# Design review: a nanobody against a DUF4440 domain-containing protein

This site on a DUF4440 domain-containing protein asks a binder to satisfy opposite charges within a small area. A loop with two aspartates leads into a helix bearing an arginine and two histidines, while nonpolar residues spread from that helix toward the neighbouring strands. Covering such a surface displaces water from polar groups, which then need new partners.

Target sequence: MTEITDDLPARLLHEEHAGWKAILDGRGGEHYQRSMTRDALMVVEGATLGRDEILARFRATPPWESYELHEPAVIRLGDRAGIVVYRAVARRGDDTANLRMSTTYVYDDGAWHVAAHQQTPA

Starting nanobody: QVQLAESGGGLVQAGGSLRLSCAASGRTDSIFYMGWFRQAPGKERDFVAGITILEGFIYYADSVKGRFTITRDNYKNTLYLQMDSLKPEDTAVYYCKGLKDDEDSDEPLAVWGQGTLVTVSS

A model of the two together, with the target as the first chain:
Amino acid sequence: MTEITDDLPARLLHEEHAGWKAILDGRGGEHYQRSMTRDALMVVEGATLGRDEILARFRATPPWESYELHEPAVIRLGDRAGIVVYRAVARRGDDTANLRMSTTYVYDDGAWHVAAHQQTPA
Amino acid sequence: QVQLAESGGGLVQAGGSLRLSCAASGRTDSIFYMGWFRQAPGKERDFVAGITILEGFIYYADSVKGRFTITRDNYKNTLYLQMDSLKPEDTAVYYCKGLKDDEDSDEPLAVWGQGTLVTVSS
């Protein structure tokens, strides 16, 4: 239990990759249904989305086919929370997205959960 | 299935340098983090430095920033810790740690080496 804070940057980056892998497998909705907090919010260009809207977006959007995670940083918010910040390049067919990402994680009930996420065009 | 073996510890005078090595063997392809920890007599094990394998994100404990440098040789699966400007308070057993995916759980598994003693005399 006390050891979770010593590896926090590595653990949070690992959690971020797990979400991307689920997205690539078309299981993004299943993954985030488990991992989001009840009051989680996602900020995108032009909107703030709640939990149900986020899950609906996964159902309506074809999965990404590949991703790259660039320029990682982790901000420690005490022992049980942190923010992963990075630039994503994601591809689907001829579509490419280049986005500045932040994901806020909290450790609760034995697991890491997503409390907030932001995507900004790079 | 993953073994970590530290080497390079010894006795050194204050102001001196040492280089620790941690060789990883076995099924190393699921390791996503490697790092150094240390335990001084009568104290708890403390974080020293770490690196995330995929991203190459490096981070240090405040007490060693600017004096210690972590590096990794991907070809040899070996983690290094260059320790410069050593102080008596750096005296400790130094441990290599890896985190790997666990196919039976969402929680990663920790793997530890046996430790190598560093003694810094005044």
């Amino acid at each position: 239990m006390t050891e979770i804070t010593d590896d926090l940057p590595a653990r949070l980056l690992h959690e971020e990759h797990a979400g991307w892998k689920a997205i690539l497998d078309g299981r993004g909705g299943e993954h985030y249904q488990r991992s989001m907090t009840r009051d989680a919010l996602m900020v995108v260009e032009g909107a703030t989305l709640g939990r149900d809207e986020i899950l609906a977006r996964f159902r309506a959007t074809p999965p990404w086919e590949s991703y790259e995670l660039h320029e990682p940083a982790v901000i420690r918010l005490g022992d049980r929370a942190g923010i992963v910040v990075y630039r994503a390049v994601a591809r689907r067919g001829d579509d490419t997205a280049n986005l500045r990402m932040s994901t806020t994680y909290v450790y609760d009930d034995g697991a890491w959960h997503v409390a907030a996420h932001q995507q900004t065009p790079a | 299935q993953v073994q970590l073996a530290e080497s390079g510890g010894g006795l050194v005078q204050a102001g001196g340098s040492l280089r620790l090595s941690c060789a990883a063997s076995g099924r190393t392809d699921s390791i996503f983090y490697m790092g150094w920890f240390r335990q001084a007599p009568g104290k708890e094990r403390d974080f020293v430095a770490g690196i995330t394998i995929l991203e190459g994100f490096i981070y240090y404990a405040d007490s060693v920033k600017g004096r210690f440098t972590i590096t990794r040789d991907n070809y040899k699966n070996t983690l290094y810790l260059q320790m410069d400007s050593l102080k008596p308070e750096d005296t400790a057993v130094y441990y290599c740690k890896g985190l790997k995916d666990d196919e039976d759980s969402d929680e990663p598994l920790a793997v530890w080496g046996q430790g190598t003693l560093v003694t810094v005399s005044s």

All structures and binding outcomes here are predictions, with no experimental measurements behind them. Numbering runs sequentially along each chain, without an antibody scheme. Each mutant of the binder was compared with the baseline, the best design up to that point.

## CDR2 and the surface around target Pro9

The edit p.Phe57Leu produced essentially unaltered predicted binding. In CDR2, Phe57 had rested against target Pro9, Leu13, Pro72 and Ala73, whereas leucine kept only Pro72. The ring's wider coverage apparently added little, and the baseline stayed unchanged.

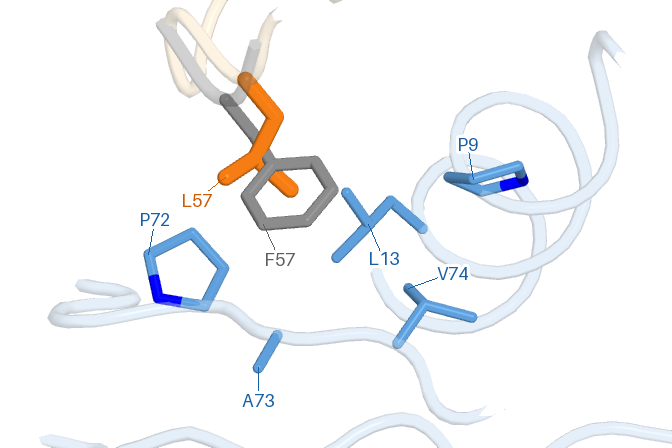
The edit p.Phe57Leu near target Pro9, Leu13 and Pro72, with the old side chain gray, the new one orange and target residues blue. Only one of the repeated predictions is pictured each time, with dashes for its possible hydrogen bonds; only those that persist from model to model count as bonds in the text.

Combining p.Phe57Leu, p.Tyr59His and p.Ala110Glu brought a predicted affinity gain. The pose shifted, with Leu57 grazing target Leu13 and Pro72, and His59 keeping the contact with target Pro9. In CDR3, where alanine had made no steady contact, Glu110 formed a salt bridge to target Arg11, despite lying near the like-charged target Asp7. Binder Leu99 also reached that arginine, while Glu107 and Pro108 left it. No single edit could be credited, and all three entered the baseline.

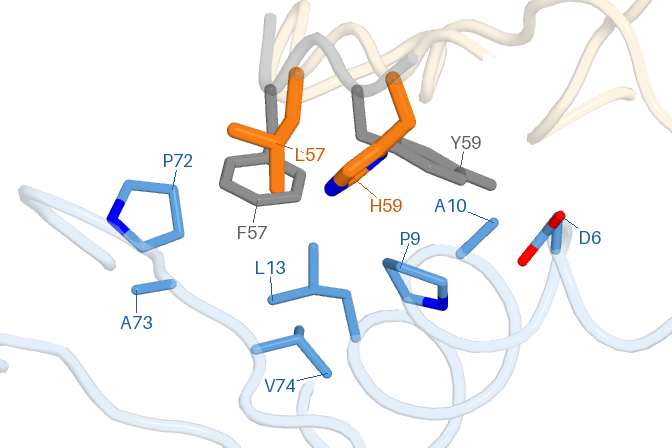
The edits p.Phe57Leu and p.Tyr59His beside target Pro9, Leu13 and Pro72.

After p.Tyr33His, p.Glu55Arg and p.His59Leu, modelled binding was far worse than the baseline's. The mutant could not be placed reliably and was dropped. Binder Tyr33 had covered target Asp7 and Ala10, and Glu55 had hydrogen-bonded to target His17. Shrinking the ring or reversing the charge could have hurt, as could the change beside target Pro9.

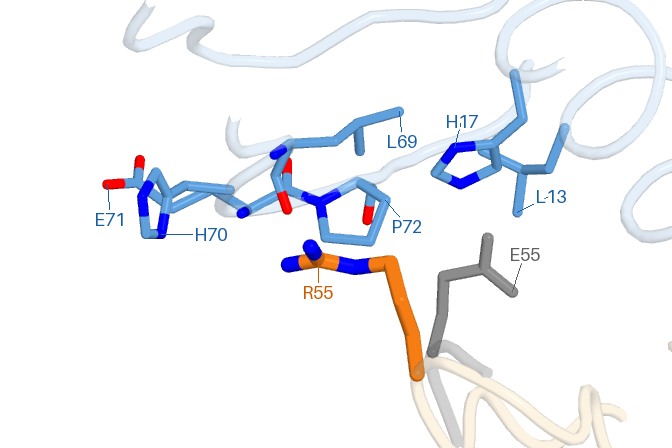
The edit p.Glu55Arg, laid onto the earlier pose, near target Leu13, His17 and Pro72.

When p.Leu57Phe was applied, predicted binding fell sharply. The restored ring met only target Pro9, replacing leucine's light contacts with target Leu13 and Pro72. Since the two residues had been interchangeable in the starting design, phenylalanine probably suited the shifted pose poorly. Leu57 stayed.

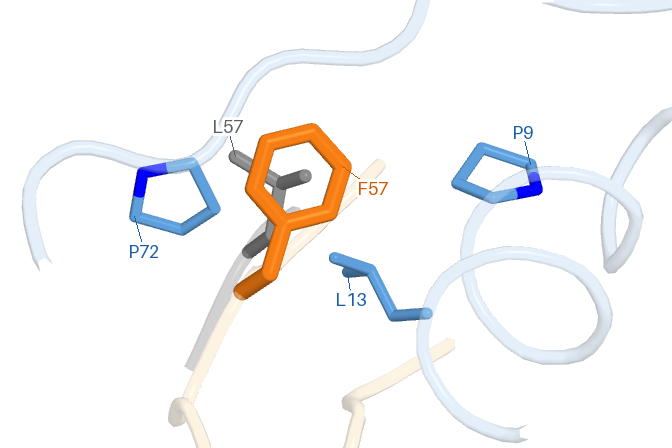
The edit p.Leu57Phe with target Pro9, Leu13 and Pro72.

## CDR1 and CDR2 along the target helix

After p.Phe32Lys, computed affinity was much lower. In CDR1, Phe32 had lain against target Ala10 and His14; with lysine, no dependable pose emerged. A flexible cation likely made a poor substitute for a flat, nonpolar ring so near target Arg11. Phe32 was retained.

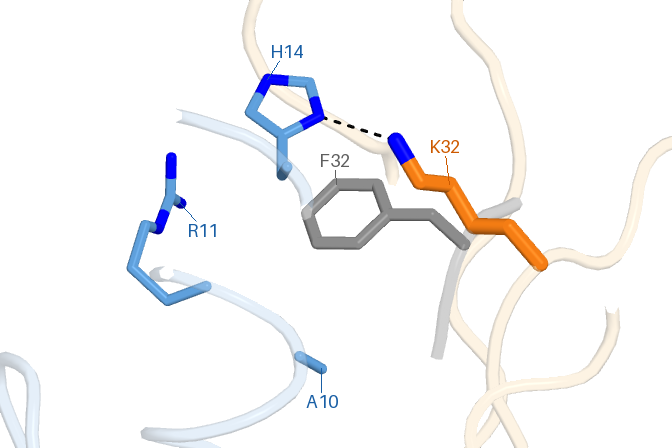
The edit p.Phe32Lys beside target Ala10, Arg11 and His14.

What p.Glu55Ser produced was far weaker predicted binding. Glutamate had contacted target Leu13 and Pro72 while hydrogen-bonding to His17, and the mutant's placement was uncertain. Serine presumably lacked the reach or charge to take over, and it was not kept.

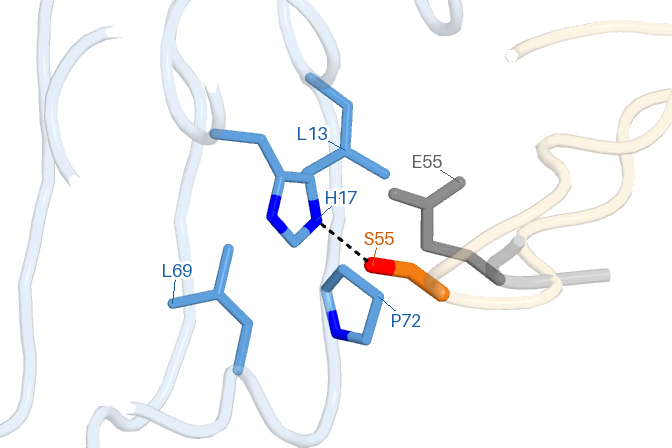
The edit p.Glu55Ser among target Leu13, His17, Leu69 and Pro72.

The reversion p.His59Tyr registered as about neutral for predicted affinity. Either ring sat against target Pro9, suggesting that histidine had contributed little to the earlier triple mutant's gain. The baseline kept His59.

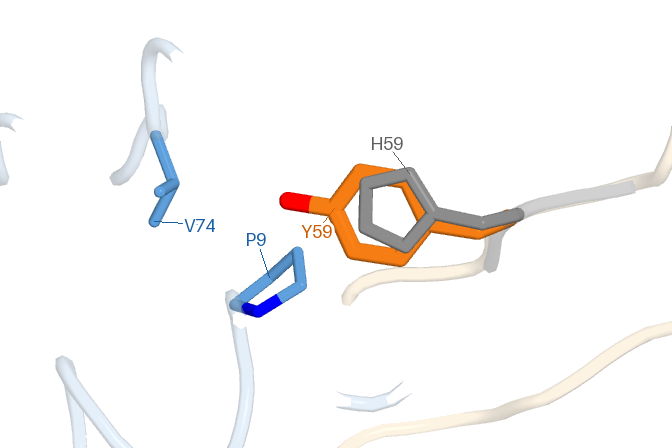
The edit p.His59Tyr near target Pro9 and Val74.

## CDR3 and the charges of target Asp7 and Arg11

Binding after p.Lys97Arg was predicted to be far worse than the baseline's. Lys97 had made a salt bridge with target Asp7 while close to target Arg11. Arginine preserved the charge but gave no trustworthy pose, perhaps because its broader head fitted badly beside another arginine. Lysine remained.

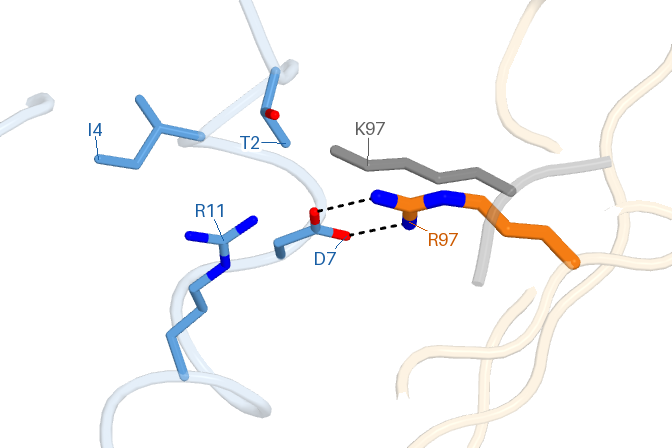
The edit p.Lys97Arg with target Ile4, Asp7 and Arg11.

With p.Glu110Lys applied, modelled binding went down. The salt bridge to target Arg11 vanished, and lysine only brushed target Glu3. Binder Leu99 left Arg11, while binder Pro108 met it and Asp106 gained a backbone hydrogen bond with it. These replacements apparently did not repay the lost charge pairing, so Glu110 stayed.

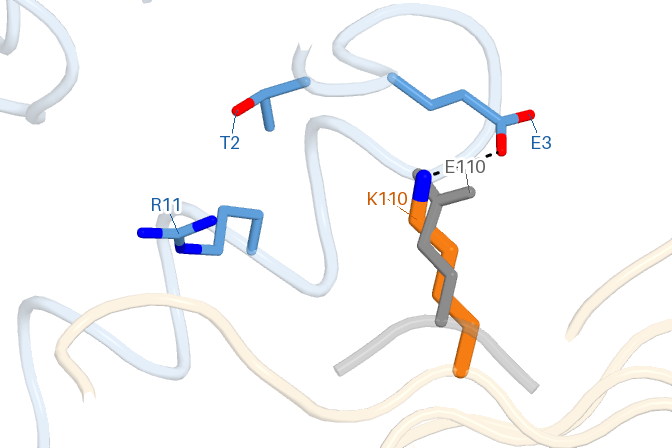
The edit p.Glu110Lys near target Thr2, Glu3 and Arg11.

## The helix face from target Ala10 to His17

Following p.Thr52Gly, expected affinity was much lower. In CDR2, Thr52 had touched target Ala10, and the glycine mutant had no convincing placement. Removing the side chain may have left a gap or loosened the loop. Threonine was kept.

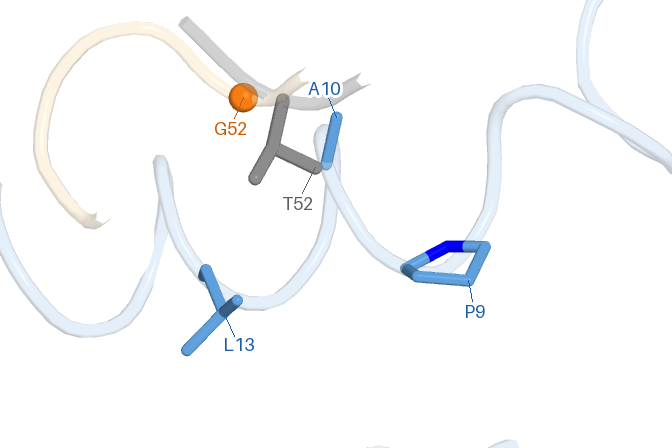
The edit p.Thr52Gly beside target Pro9, Ala10 and Leu13.

The edit p.Leu54Pro produced tighter predicted binding. Leucine had leaned on target His17, whereas proline made no lasting contact. The pose shifted: binder Tyr33 reached target Asp6, and Thr52 reached target Pro9 and Leu13. Binder His59 left Pro9, and Lys97 no longer sat near target Arg11. Proline restricts the backbone and may have helped indirectly by shaping CDR2. This mutant became the baseline.

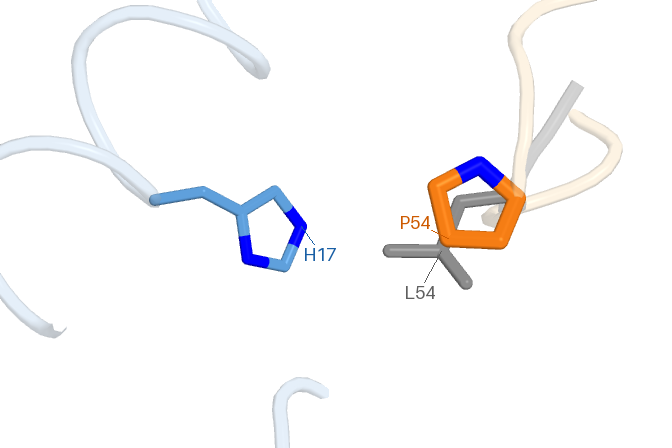
The edit p.Leu54Pro with target His17.

Together, p.Phe32Asn, p.Lys97Asn and p.Pro108Trp registered a predicted affinity loss. Asn32 gave up the ring's contacts with target Ala10, Arg11 and His14, and Asn97 lost the salt bridges to target Asp6 and Asp7. In a shifted pose, Trp108 met target Ile4 and hydrogen-bonded to target His14, where proline had only skimmed Arg11. The gains seemingly fell short of the losses, and no edit was kept.

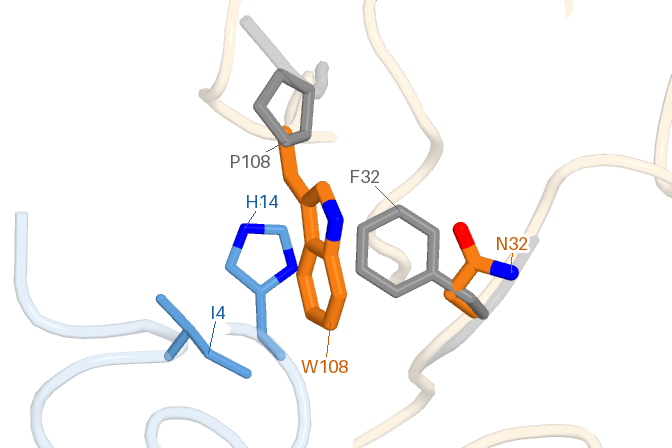
The edits p.Pro108Trp and p.Phe32Asn near target Ile4 and His14, with the old binder laid onto the new pose.

After p.Glu55Asp, computed binding was better than the baseline's. Aspartate kept the contact with target Leu13 and the hydrogen bond to His17, let go of Pro72, and now also lay against His17. The shorter acid may have held the same partner more snugly, with less flexibility to lose. Asp55 joined the baseline.

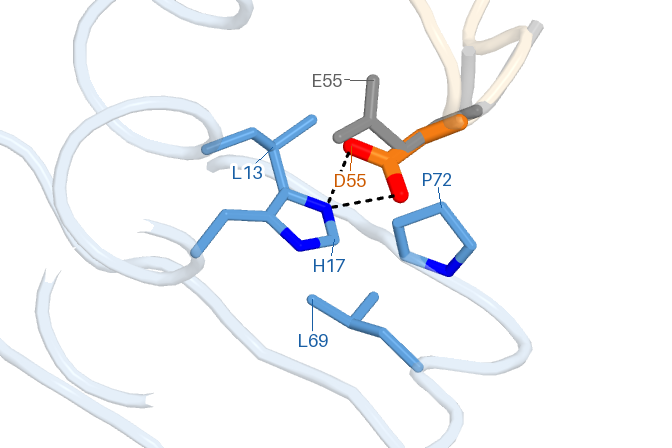
The edit p.Glu55Asp among target Leu13, His17, Leu69 and Pro72.

## Target His17 and the aspartate loop

When p.Tyr33Asp, p.Asp55Leu and p.Pro108Ser were applied, predicted binding dropped steeply. No reliable complex emerged, and the baseline stood. Asp33 replaced a ring hydrogen-bonded to target Asp6 with a potentially repelling charge, and Leu55 had no side-chain group to hydrogen-bond with target His17. Either could explain the loss, though the change to proline in CDR3 was not tested separately.

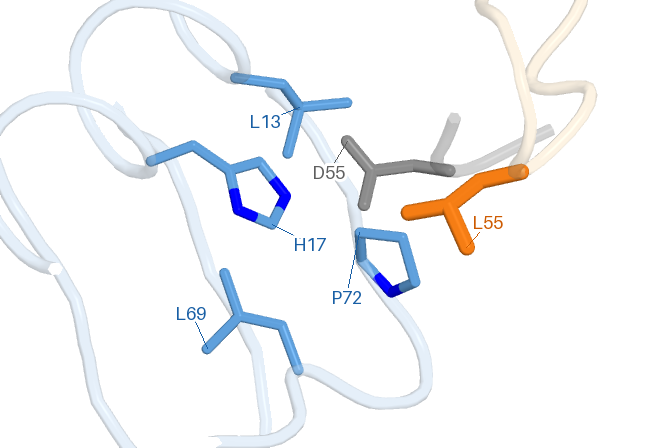
The edit p.Asp55Leu near target Leu13, His17 and Pro72.

After p.Asp55Ile, p.Glu107Leu and p.Glu110Tyr, modelled affinity was far lower. The mutant's pose was unresolved, and it was discarded. Binder Asp55 had hydrogen-bonded to target His17, and binder Glu107 to target Tyr107. Losing those polar groups plausibly outweighed any relief from removing Glu110's charge near target Asp7.

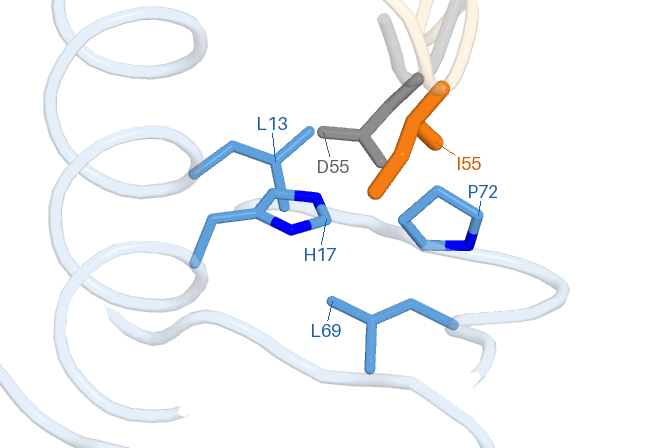
The edit p.Asp55Ile beside target Leu13, His17 and Leu69.

The combination of p.Tyr33Phe, p.Leu57Val and p.Leu99Ile produced weaker predicted binding. Phe33 still covered target Asp7 and Ala10 but lacked the hydroxyl for hydrogen bonds to target Asp6, which binder Phe37 and Lys97 also left. Ile99 kept target Asp7 but lost Arg11, and binder Glu107 lost its hydrogen bond. Val57 settled against target Leu13 and Pro72, and Glu110 regained a salt bridge with target Arg11. The looser hold on Asp6 was a plausible cause, though not an isolated one. The baseline was unchanged.

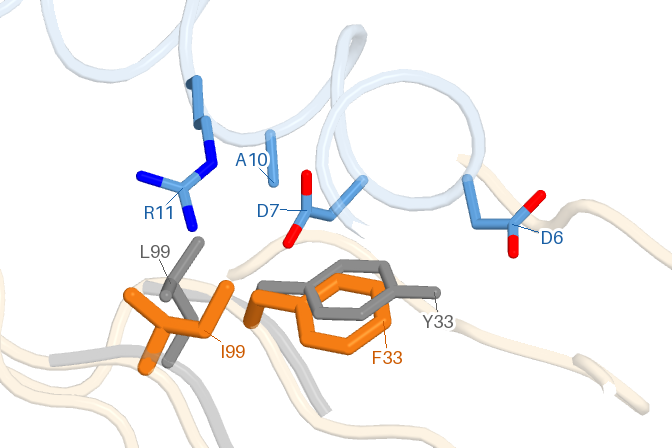
The edits p.Tyr33Phe and p.Leu99Ile with target Asp6, Asp7, Ala10 and Arg11.

## The whole interface

The best design carried p.Leu54Pro, p.Glu55Asp, p.Phe57Leu, p.Tyr59His and p.Ala110Glu. It was predicted to bind far better than the starting nanobody, through a confidently modelled interface.

Final sequence: QVQLAESGGGLVQAGGSLRLSCAASGRTDSIFYMGWFRQAPGKERDFVAGITIPDGLIHYADSVKGRFTITRDNYKNTLYLQMDSLKPEDTAVYYCKGLKDDEDSDEPLEVWGQGTLVTVSS

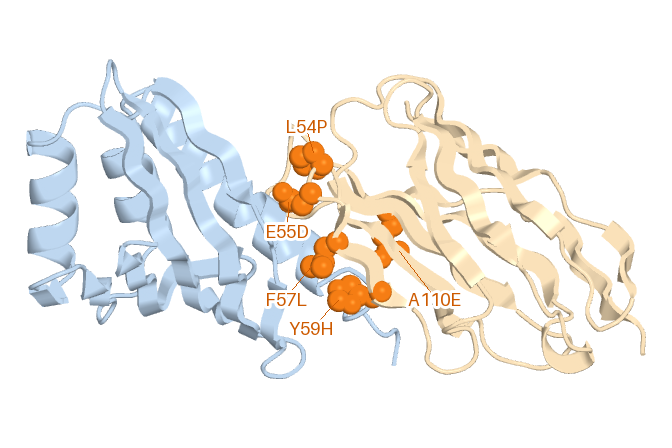
The final complex, with the target pale blue, the binder pale orange and side chains differing from the start as orange spheres.

Along the target helix, the predictions favored an aromatic ring at binder position 32 against target His14, threonine at 52 over target Pro9, Ala10 and Leu13, and a short acid at 55 for target His17. At the aspartate loop, they favored binder Tyr33 with its hydroxyl, and Lys97 pairing with both target Asp6 and Asp7. Framework Phe37 and Phe47, with CDR3 Leu99, Asp101 and Glu107, supplied further contacts that were never tested singly.

Around this core, the predictions preferred proline at binder position 54 and, once the pose had shifted, leucine over phenylalanine at 57, although neither made substantial contact. Position 59 accepted either ring tried. Glutamate beat lysine at 110, but its salt bridge was absent from the final model.

The changes to avoid, by these predictions, were lysine at 32, glycine at 52, arginine at 97 and removal of the acid at 55.